The target is the HPr domain-containing protein from Spirochaetaceae, and the binder is a nanobody, with residues numbered straight along each chain.

Target sequence: MEKTSAIIHNEKGIHVRPSGLIFKAIMGYSGTIIVTKDGVDTEINDIISILTLGLGHNCQIEISVNGENEKEMIGILKGLFEKSYEFEEQ

Starting binder sequence: QVQLQESGGGLVQAGGSLRLSCAASGSSISGDAVGWYRQAPGKQREFVAISDSRYSLEAGSVKGRFTISRDNAKNTVYLQMNSLEPEDTAVYYCNVIRGNRLYWGQGTQVTVSA

Backbone model:
Amino acid sequence: MEKTSAIIHNEKGIHVRPSGLIFKAIMGYSGTIIVTKDGVDTEINDIISILTLGLGHNCQIEISVNGENEKEMIGILKGLFEKSYEFEEQ
Amino acid sequence: QVQLQESGGGLVQAGGSLRLSCAASGSSISGDAVGWYRQAPGKQREFVAISDSRYSLEAGSVKGRFTISRDNAKNTVYLQMNSLEPEDTAVYYCNVIRGNRLYWGQGTQVTVSA
């Protein structure tokens, strides 16, 4: 199991576009991915589970990955959660 | 608060088209992420499409065939389904994500015959 923290840098938070990229990255992954926000654990496995986290600018989360290639997966997820998307949306 | 009602389902031949509607009442959905999921008998519900005011995403299995769109004046979201295949047969549900809350409609049946 791998764990890391992430801070949401995107000014508009994790809306449909970042959520879609995160969802594509986890699609077909056999392991378990948990995001902890304010002490509450949520398994992410679908775009709905990502969007309902309500991740806004400067939100801090913990990401937990348990499965094959968990170290690579958690690195990808940290990057996607922390990325600034404003320039790419326009 | 918000209530969702799907419509526009029915029986169609393979290769045909349908447009599903998701009409919202109780409050405006113009600022919300709105999506479509489907569930075939004996299968888990699967993602079809989602949009917010700026971006949309379709599942890989329907990309290029299905398009999500909005009419804010009617408080309604649409799913245009083209080039339908028998494997698209399912009950289609719309949903609204508002903050950390999730609201579902009752579903509309789509049946695609060979």

The structures here, and the verdicts on binding, are all the output of a structure prediction model; none of them has been measured.

True or false: Ile50 to Tyr strengthens binding to the target? Ile50 sits in the binder's CDR2, the second of its variable loops, and packs against the target's Val16. False; predicted binding gets far weaker. The model no longer settles on a placement for the binder, so there are no new contacts to read. Perhaps the larger, ring-bearing tyrosine is too bulky for a spot that isoleucine fills well.

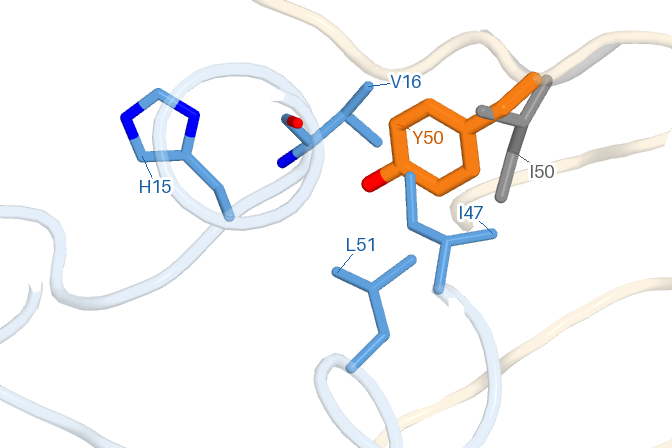
Ile50 to Tyr in the binder, old side chain gray and new one orange, laid onto the earlier pose beside the target's His15, Val16, Ile47 and Leu51 in blue. In every panel, a dashed line is a polar contact in that particular model; the discussion ignores those that don't recur across predictions.

Now take two replacements together: Tyr55 to Gly in CDR2, and Ile97 to Pro in CDR3, the third variable loop. Tyr55 packs on the target's Val16 and Arg17, Ile97 on its Ile48 and Leu51. Should the pair be considered a gain-of-binding variant? No, it is predicted to lose binding. Gly55 only grazes Val16, while Pro97 keeps its neighbors and adds Thr52. Binder residue Arg54 picks up His15, but Phe47 lets go of Phe23 and Trp104 of Ile48. Those last losses may explain the result, though the pair alone cannot say which replacement is to blame.

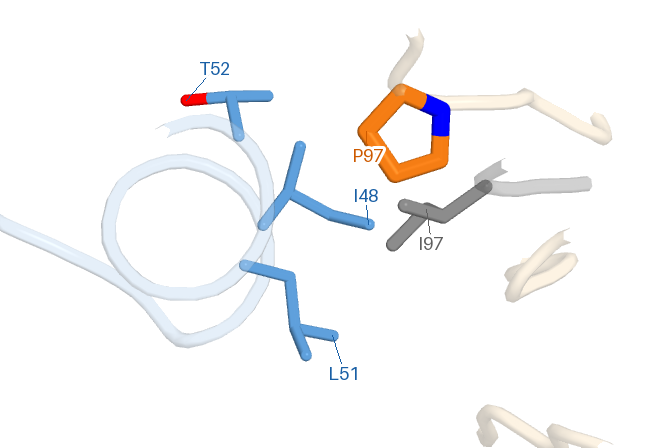
Ile97 to Pro in the binder, near the target's Ile48, Leu51 and Thr52.

How does Leu57 to Asn alter the way the binder recognises the target? In the best design so far, still the starting one, this CDR2 leucine packs on the target's Gly20. Recognition worsens badly, by the model's reckoning, and no dependable pose remains. A likely reason is that asparagine puts a polar group where a greasy one was resting.

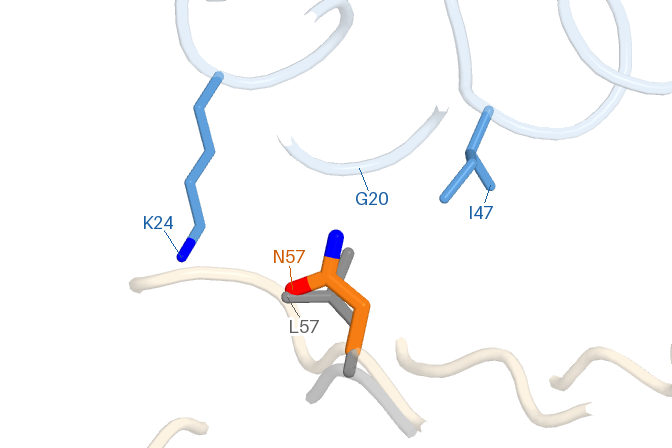
Leu57 to Asn in the binder, near the target's Gly20, Lys24 and Ile47.

Back to CDR3, and a gentler replacement: Ile97 to Leu, with the isoleucine again packing on Ile48 and Leu51. What is the expected binding outcome? Probably diminished binding. Leu97 holds on to Leu51 but not Ile48, and the binder's Trp104 loses Ile48 too. Leucine is just as greasy and just as large, so the difference probably lies in how the side chain branches.

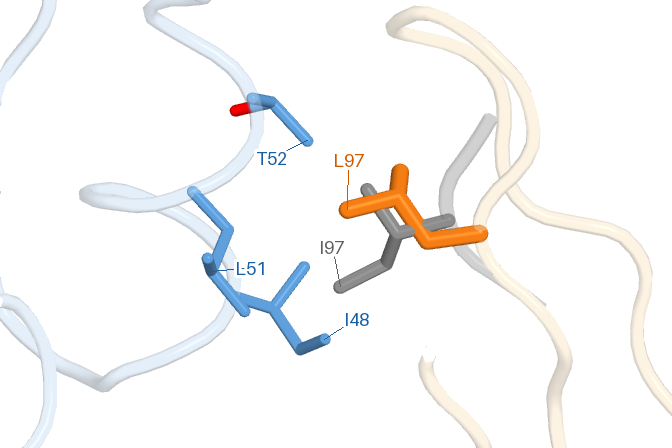
Ile97 to Leu in the binder, near the target's Ile48, Leu51 and Thr52.

Is Tyr55 to Gly, now on its own, a neutral change as far as binding goes? The tyrosine packs on Val16 and Arg17. No, it's beneficial: predicted binding improves, and Gly55 is carried forward. Glycine merely brushes those two target residues. Arg54 next door gains His15 and gives up its salt bridge with Glu89. Removing a bulky side chain may let the loop sit better. Since this replacement helps alone, the earlier pair's loss points to Pro97.

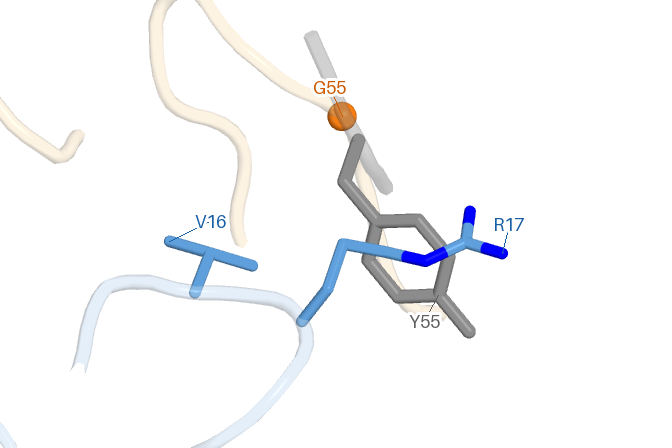
Tyr55 to Gly in the binder, near the target's Val16 and Arg17.

True or false: Asp52 to Val strengthens binding to the target? Asp52, in CDR2, packs on Val16, and its side chain hydrogen-bonds to that residue's backbone. False; binding is predicted to be far weaker, with no trustworthy pose. Valine cannot make that hydrogen bond, which is probably what is missed.

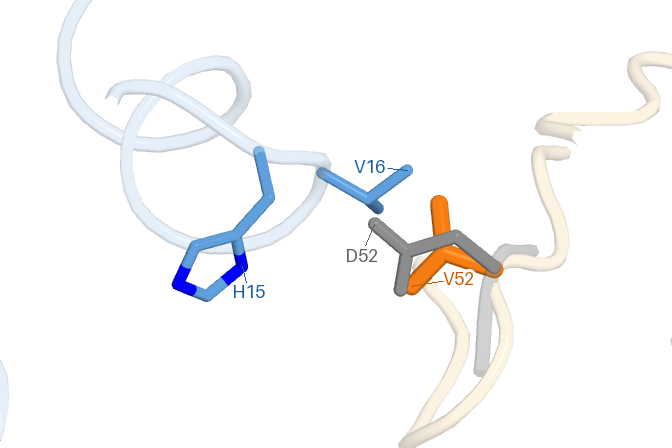
Asp52 to Val in the binder, laid onto the earlier pose near the target's His15 and Val16.

Should Gly99 to Asn be considered a gain-of-binding variant? This CDR3 glycine only skims the target's Leu51 and Thr52. Yes, the model expects it to gain binding, and Asn99 joins the best design so far. Yet Asn99 itself touches nothing steadily. It is the binder's neighboring Asn100 that now packs on Thr52, so the benefit may be indirect, by way of the loop.

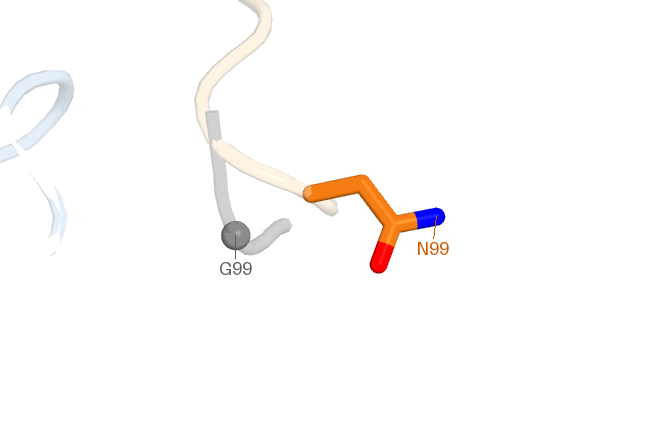
Gly99 to Asn in the binder, with no target residue close enough to be drawn.

How does Ser51 to Asp alter the way the binder recognises the target? Ser51, in CDR2, has only a glancing touch on Val16. Recognition worsens, according to the prediction. Asp51 has the same glancing touch, so the contacts do not explain the loss.

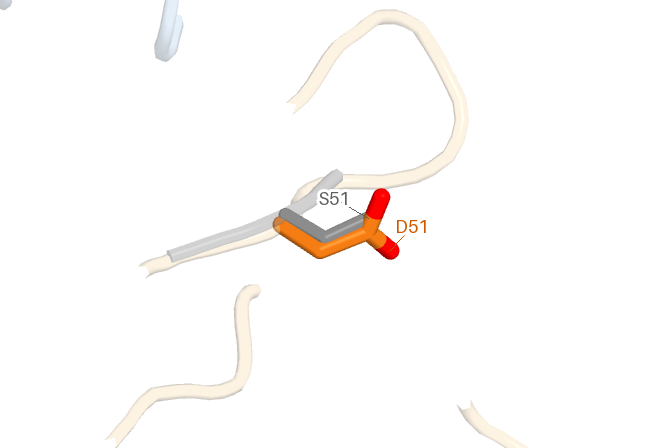
Ser51 to Asp in the binder, with no target residue close enough to be drawn.

What is the expected binding outcome of Arg54 to Tyr? The CDR2 arginine packs on the target's Lys12 and His15, though its positive charge lies close to that of Lys12. Probably unchanged binding. Tyr54 packs on the same two residues. Losing the like charge seems to bring little by itself.

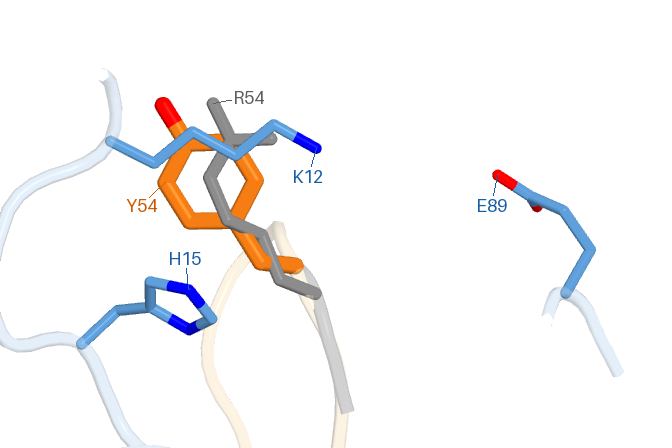
Arg54 to Tyr in the binder, near the target's Lys12, His15 and Glu89.

Is Leu57 to Gly a neutral change as far as binding goes? In the best design so far, Leu57 lies lightly against Val16, Gly20 and Ile47. No, it's detrimental, and predicted to be severely so, with the pose lost. Glycine has no side chain to offer, and asparagine failed here as well. Both fit the idea that this position needs greasy bulk.

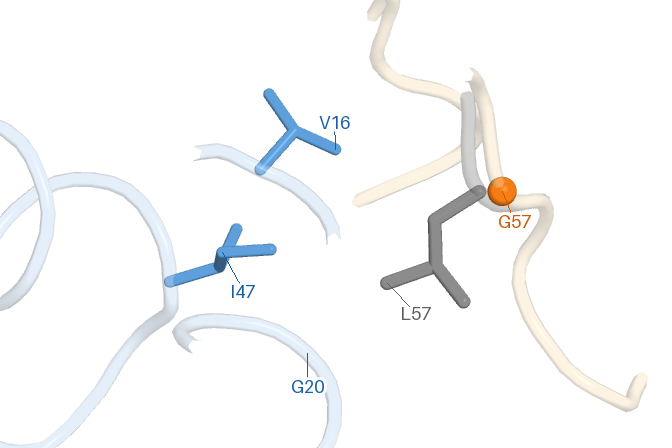
Leu57 to Gly in the binder, laid onto the earlier pose near the target's Val16, Gly20 and Ile47.

If valine fails at position 52, would a longer greasy side chain do? True or false: Asp52 to Leu strengthens binding, where the aspartate packs on Val16 and hydrogen-bonds to its backbone? False; predicted binding is again far weaker, and again no clear pose emerges. Leucine, like valine, cannot replace the hydrogen bond.

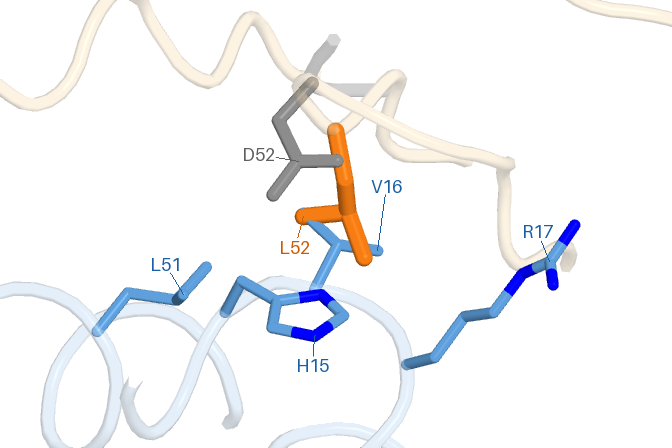
Asp52 to Leu in the binder, laid onto the earlier pose near the target's His15, Val16, Arg17 and Leu51.

Next come Val34 to Ala and Arg54 to Asp together. Val34, in CDR1, the first variable loop, has no steady contact with the target; Arg54 packs on Lys12 and His15, with its charge uncomfortably near Lys12. Should this be considered a gain-of-binding variant? Yes, it is predicted to gain binding, and by a large margin, so both replacements are kept. Ala34 still touches nothing steadily. Asp54 forms salt bridges with Lys12 and Arg17, hydrogen-bonds to His15 and packs on it, and its backbone hydrogen-bonds to Arg17. Nearby, Ser56 hydrogen-bonds to Gln90 through both backbone and side chain, and Leu57 packs on Val16. A negative charge facing two positive ones is the likely reason, though the two replacements were not tried apart.

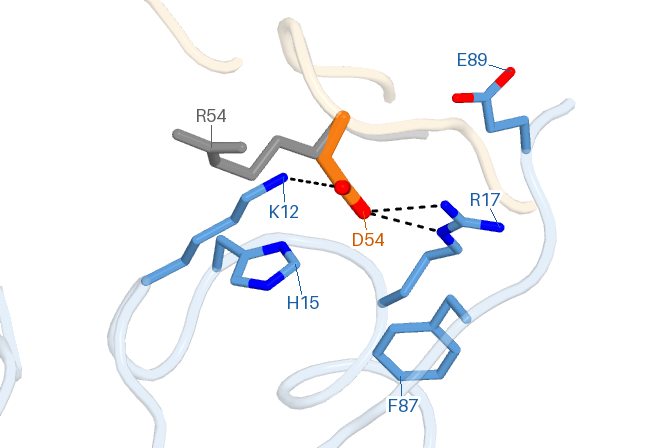
Arg54 to Asp in the binder, near the target's Lys12, His15, Arg17, Phe87 and Glu89.

How do Asp54 to Arg and Gly55 to Tyr, made together, alter the way the binder recognises the target? Asp54 has the contacts just described; Gly55 lightly touches Val16, Arg17 and Gln90. Recognition worsens greatly in the model. Arg54 packs only on Lys12. Tyr55 does pack on His15, Val16 and Arg17, but Ser56 loses Gln90 and Leu57 loses Val16. Losing the opposite charges probably matters, though the pair hides each share.

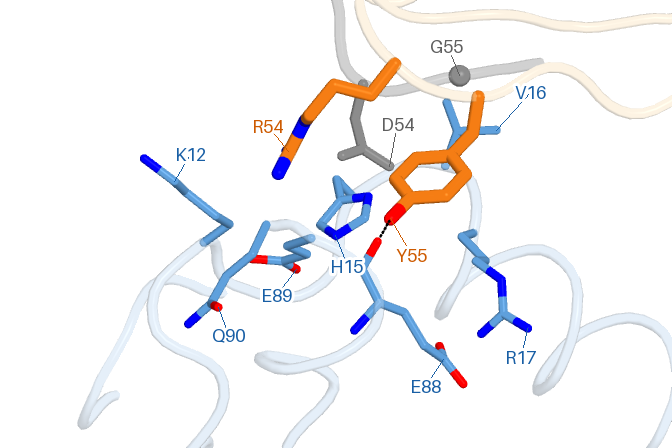
Asp54 to Arg and Gly55 to Tyr in the binder, near the target's Lys12, His15, Val16, Arg17, Glu88, Glu89 and Gln90.

What is the expected binding outcome of Ser56 to Tyr with Asn100 to Gln? Ser56 holds Gln90 by two hydrogen bonds, and Asn100 packs on Thr52. Probably unchanged binding. Tyr56 keeps the backbone bond and packs on Gln90. Gln100 hydrogen-bonds to Lys37 and packs on Thr52, Leu53 and Gly54. The added contacts bring no predicted benefit, perhaps because the lost side-chain bond offsets them.

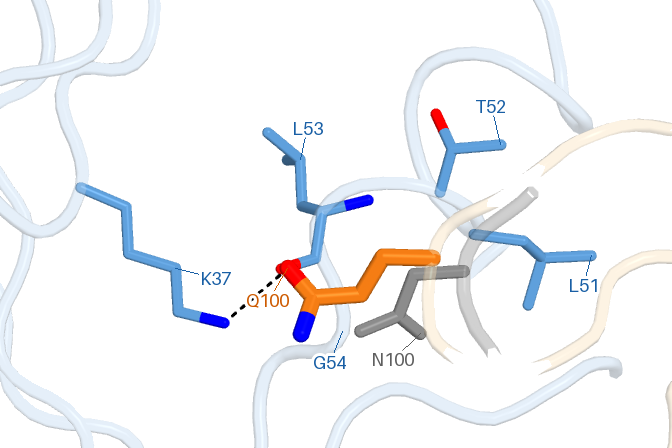
Asn100 to Gln in the binder, near the target's Lys37, Leu51, Thr52, Leu53 and Gly54.

Is Leu102 to Trp a neutral change as far as binding goes? This CDR3 leucine packs on Ile48. No, it's detrimental, with a large predicted loss. Trp102 reaches both Ile48 and Thr52, but the binder's Tyr37 no longer packs on Asp46. The tryptophan may simply be too big for the space.

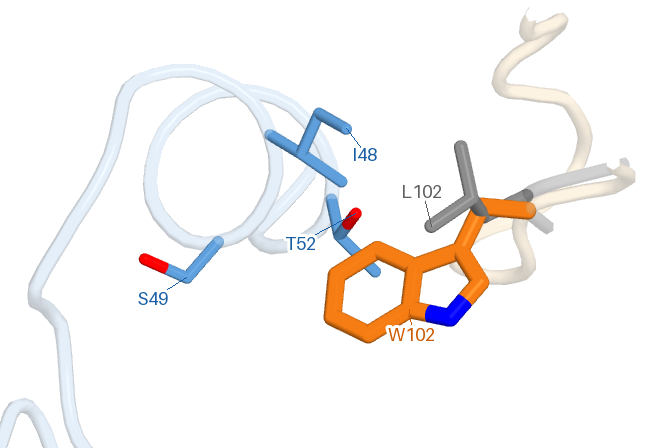
Leu102 to Trp in the binder, near the target's Ile48, Ser49 and Thr52.

True or false: Asp52 to Tyr and Leu102 to Tyr together strengthen binding to the target? Asp52 still bonds to Val16's backbone and packs on that residue, and Leu102 still packs on Ile48. False; binding is predicted to be far weaker, with no reliable pose. Both positions have already reacted badly to other replacements, so either tyrosine, or both, could be responsible.

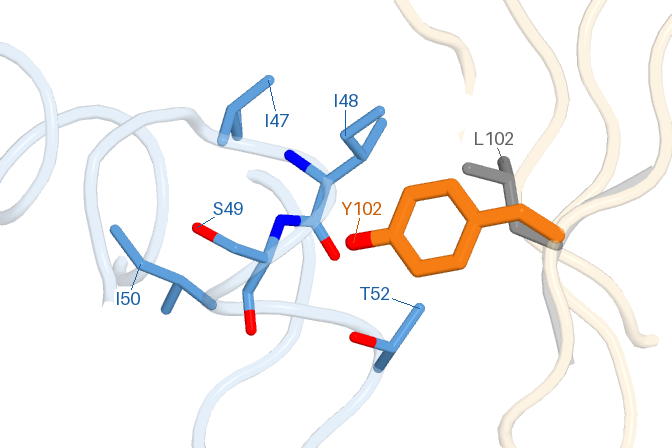
Leu102 to Tyr in the binder, laid onto the earlier pose near the target's Ile47, Ile48, Ser49, Ile50 and Thr52.

Should Gly55 to Trp be considered a gain-of-binding variant? The glycine lightly touches Val16, Arg17 and Gln90. No, it is predicted to lose a great deal of binding. Trp55 packs on Arg17, but neighboring Asp54 loses its salt bridge and backbone hydrogen bond to that residue, and its packing on His15. The binder's Lys63 also comes near the target's Lys24, like charge to like. Bulk at 55 probably disturbs Asp54.

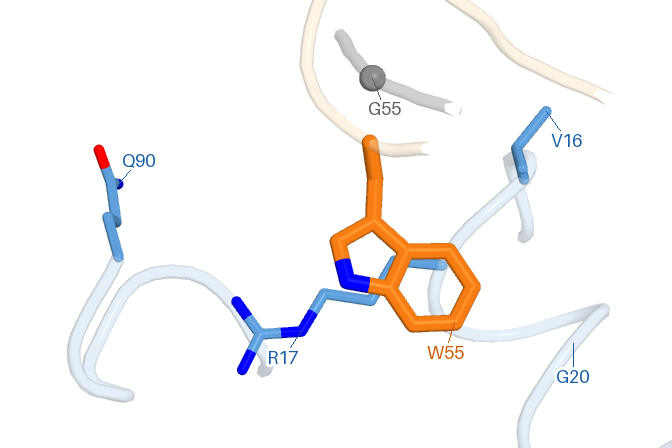
Gly55 to Trp in the binder, near the target's Val16, Arg17, Gly20 and Gln90.

Would something smaller be tolerated there? How does Gly55 to Asn alter the way the binder recognises the target, starting from the same light contacts? Recognition worsens, again by a wide predicted margin. Asn55 packs on Val16 and Arg17, yet Asp54 loses the same three contacts as it did beside tryptophan. Even a modest side chain seems to be too much.

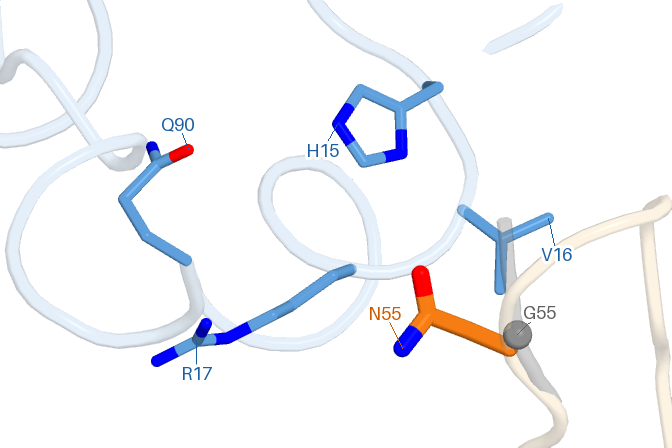
Gly55 to Asn in the binder, near the target's His15, Val16, Arg17 and Gln90.

The best design overall is therefore the one carrying Val34 to Ala, Arg54 to Asp, Tyr55 to Gly and Gly99 to Asn, and its predicted binding is far better than the starting design's.

Final binder sequence: QVQLQESGGGLVQAGGSLRLSCAASGSSISGDAAGWYRQAPGKQREFVAISDSDGSLEAGSVKGRFTISRDNAKNTVYLQMNSLEPEDTAVYYCNVIRNNRLYWGQGTQVTVSA

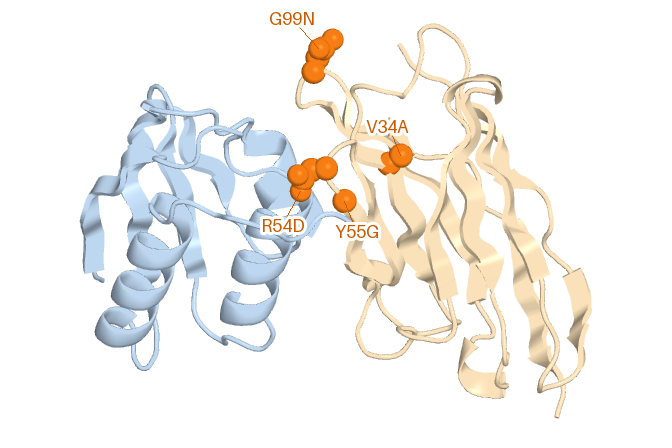
The whole final complex, target pale blue and binder pale orange, with the side chains that differ from the start shown as orange spheres.

So what does this target want from a binder? The predictions favor a CDR2 that meets Lys12, His15 and Arg17 with a negative charge: aspartate at 54, where arginine and tyrosine do less. Next to it they favor glycine at 55, since asparagine and tryptophan each cost Asp54 its hold on Arg17. At 52 they favor aspartate, bonded to Val16's backbone; valine and leucine both fail, and tyrosine fails in a pair. Positions 50 and 57 call for greasy side chains, isoleucine and leucine, near Val16. Avoid tyrosine at 50, and asparagine or glycine at 57. Serine at 51 is best left alone, for reasons the contacts do not show.

On the other side, Ile48 and Leu51 favor isoleucine at 97, over leucine and probably over proline. Leucine at 102 suits Ile48; tryptophan is too costly, and tyrosine is doubtful, having been tried only in a pair. Asparagine at 99 helps, perhaps through its neighbor. Positions 56 and 100 look more forgiving, at least when changed together. Tyr37, Phe47 and Trp104 also line the interface, but no replacement tests them. Above all, more contact is not always better: several larger side chains touch more of the target and are still predicted to bind worse.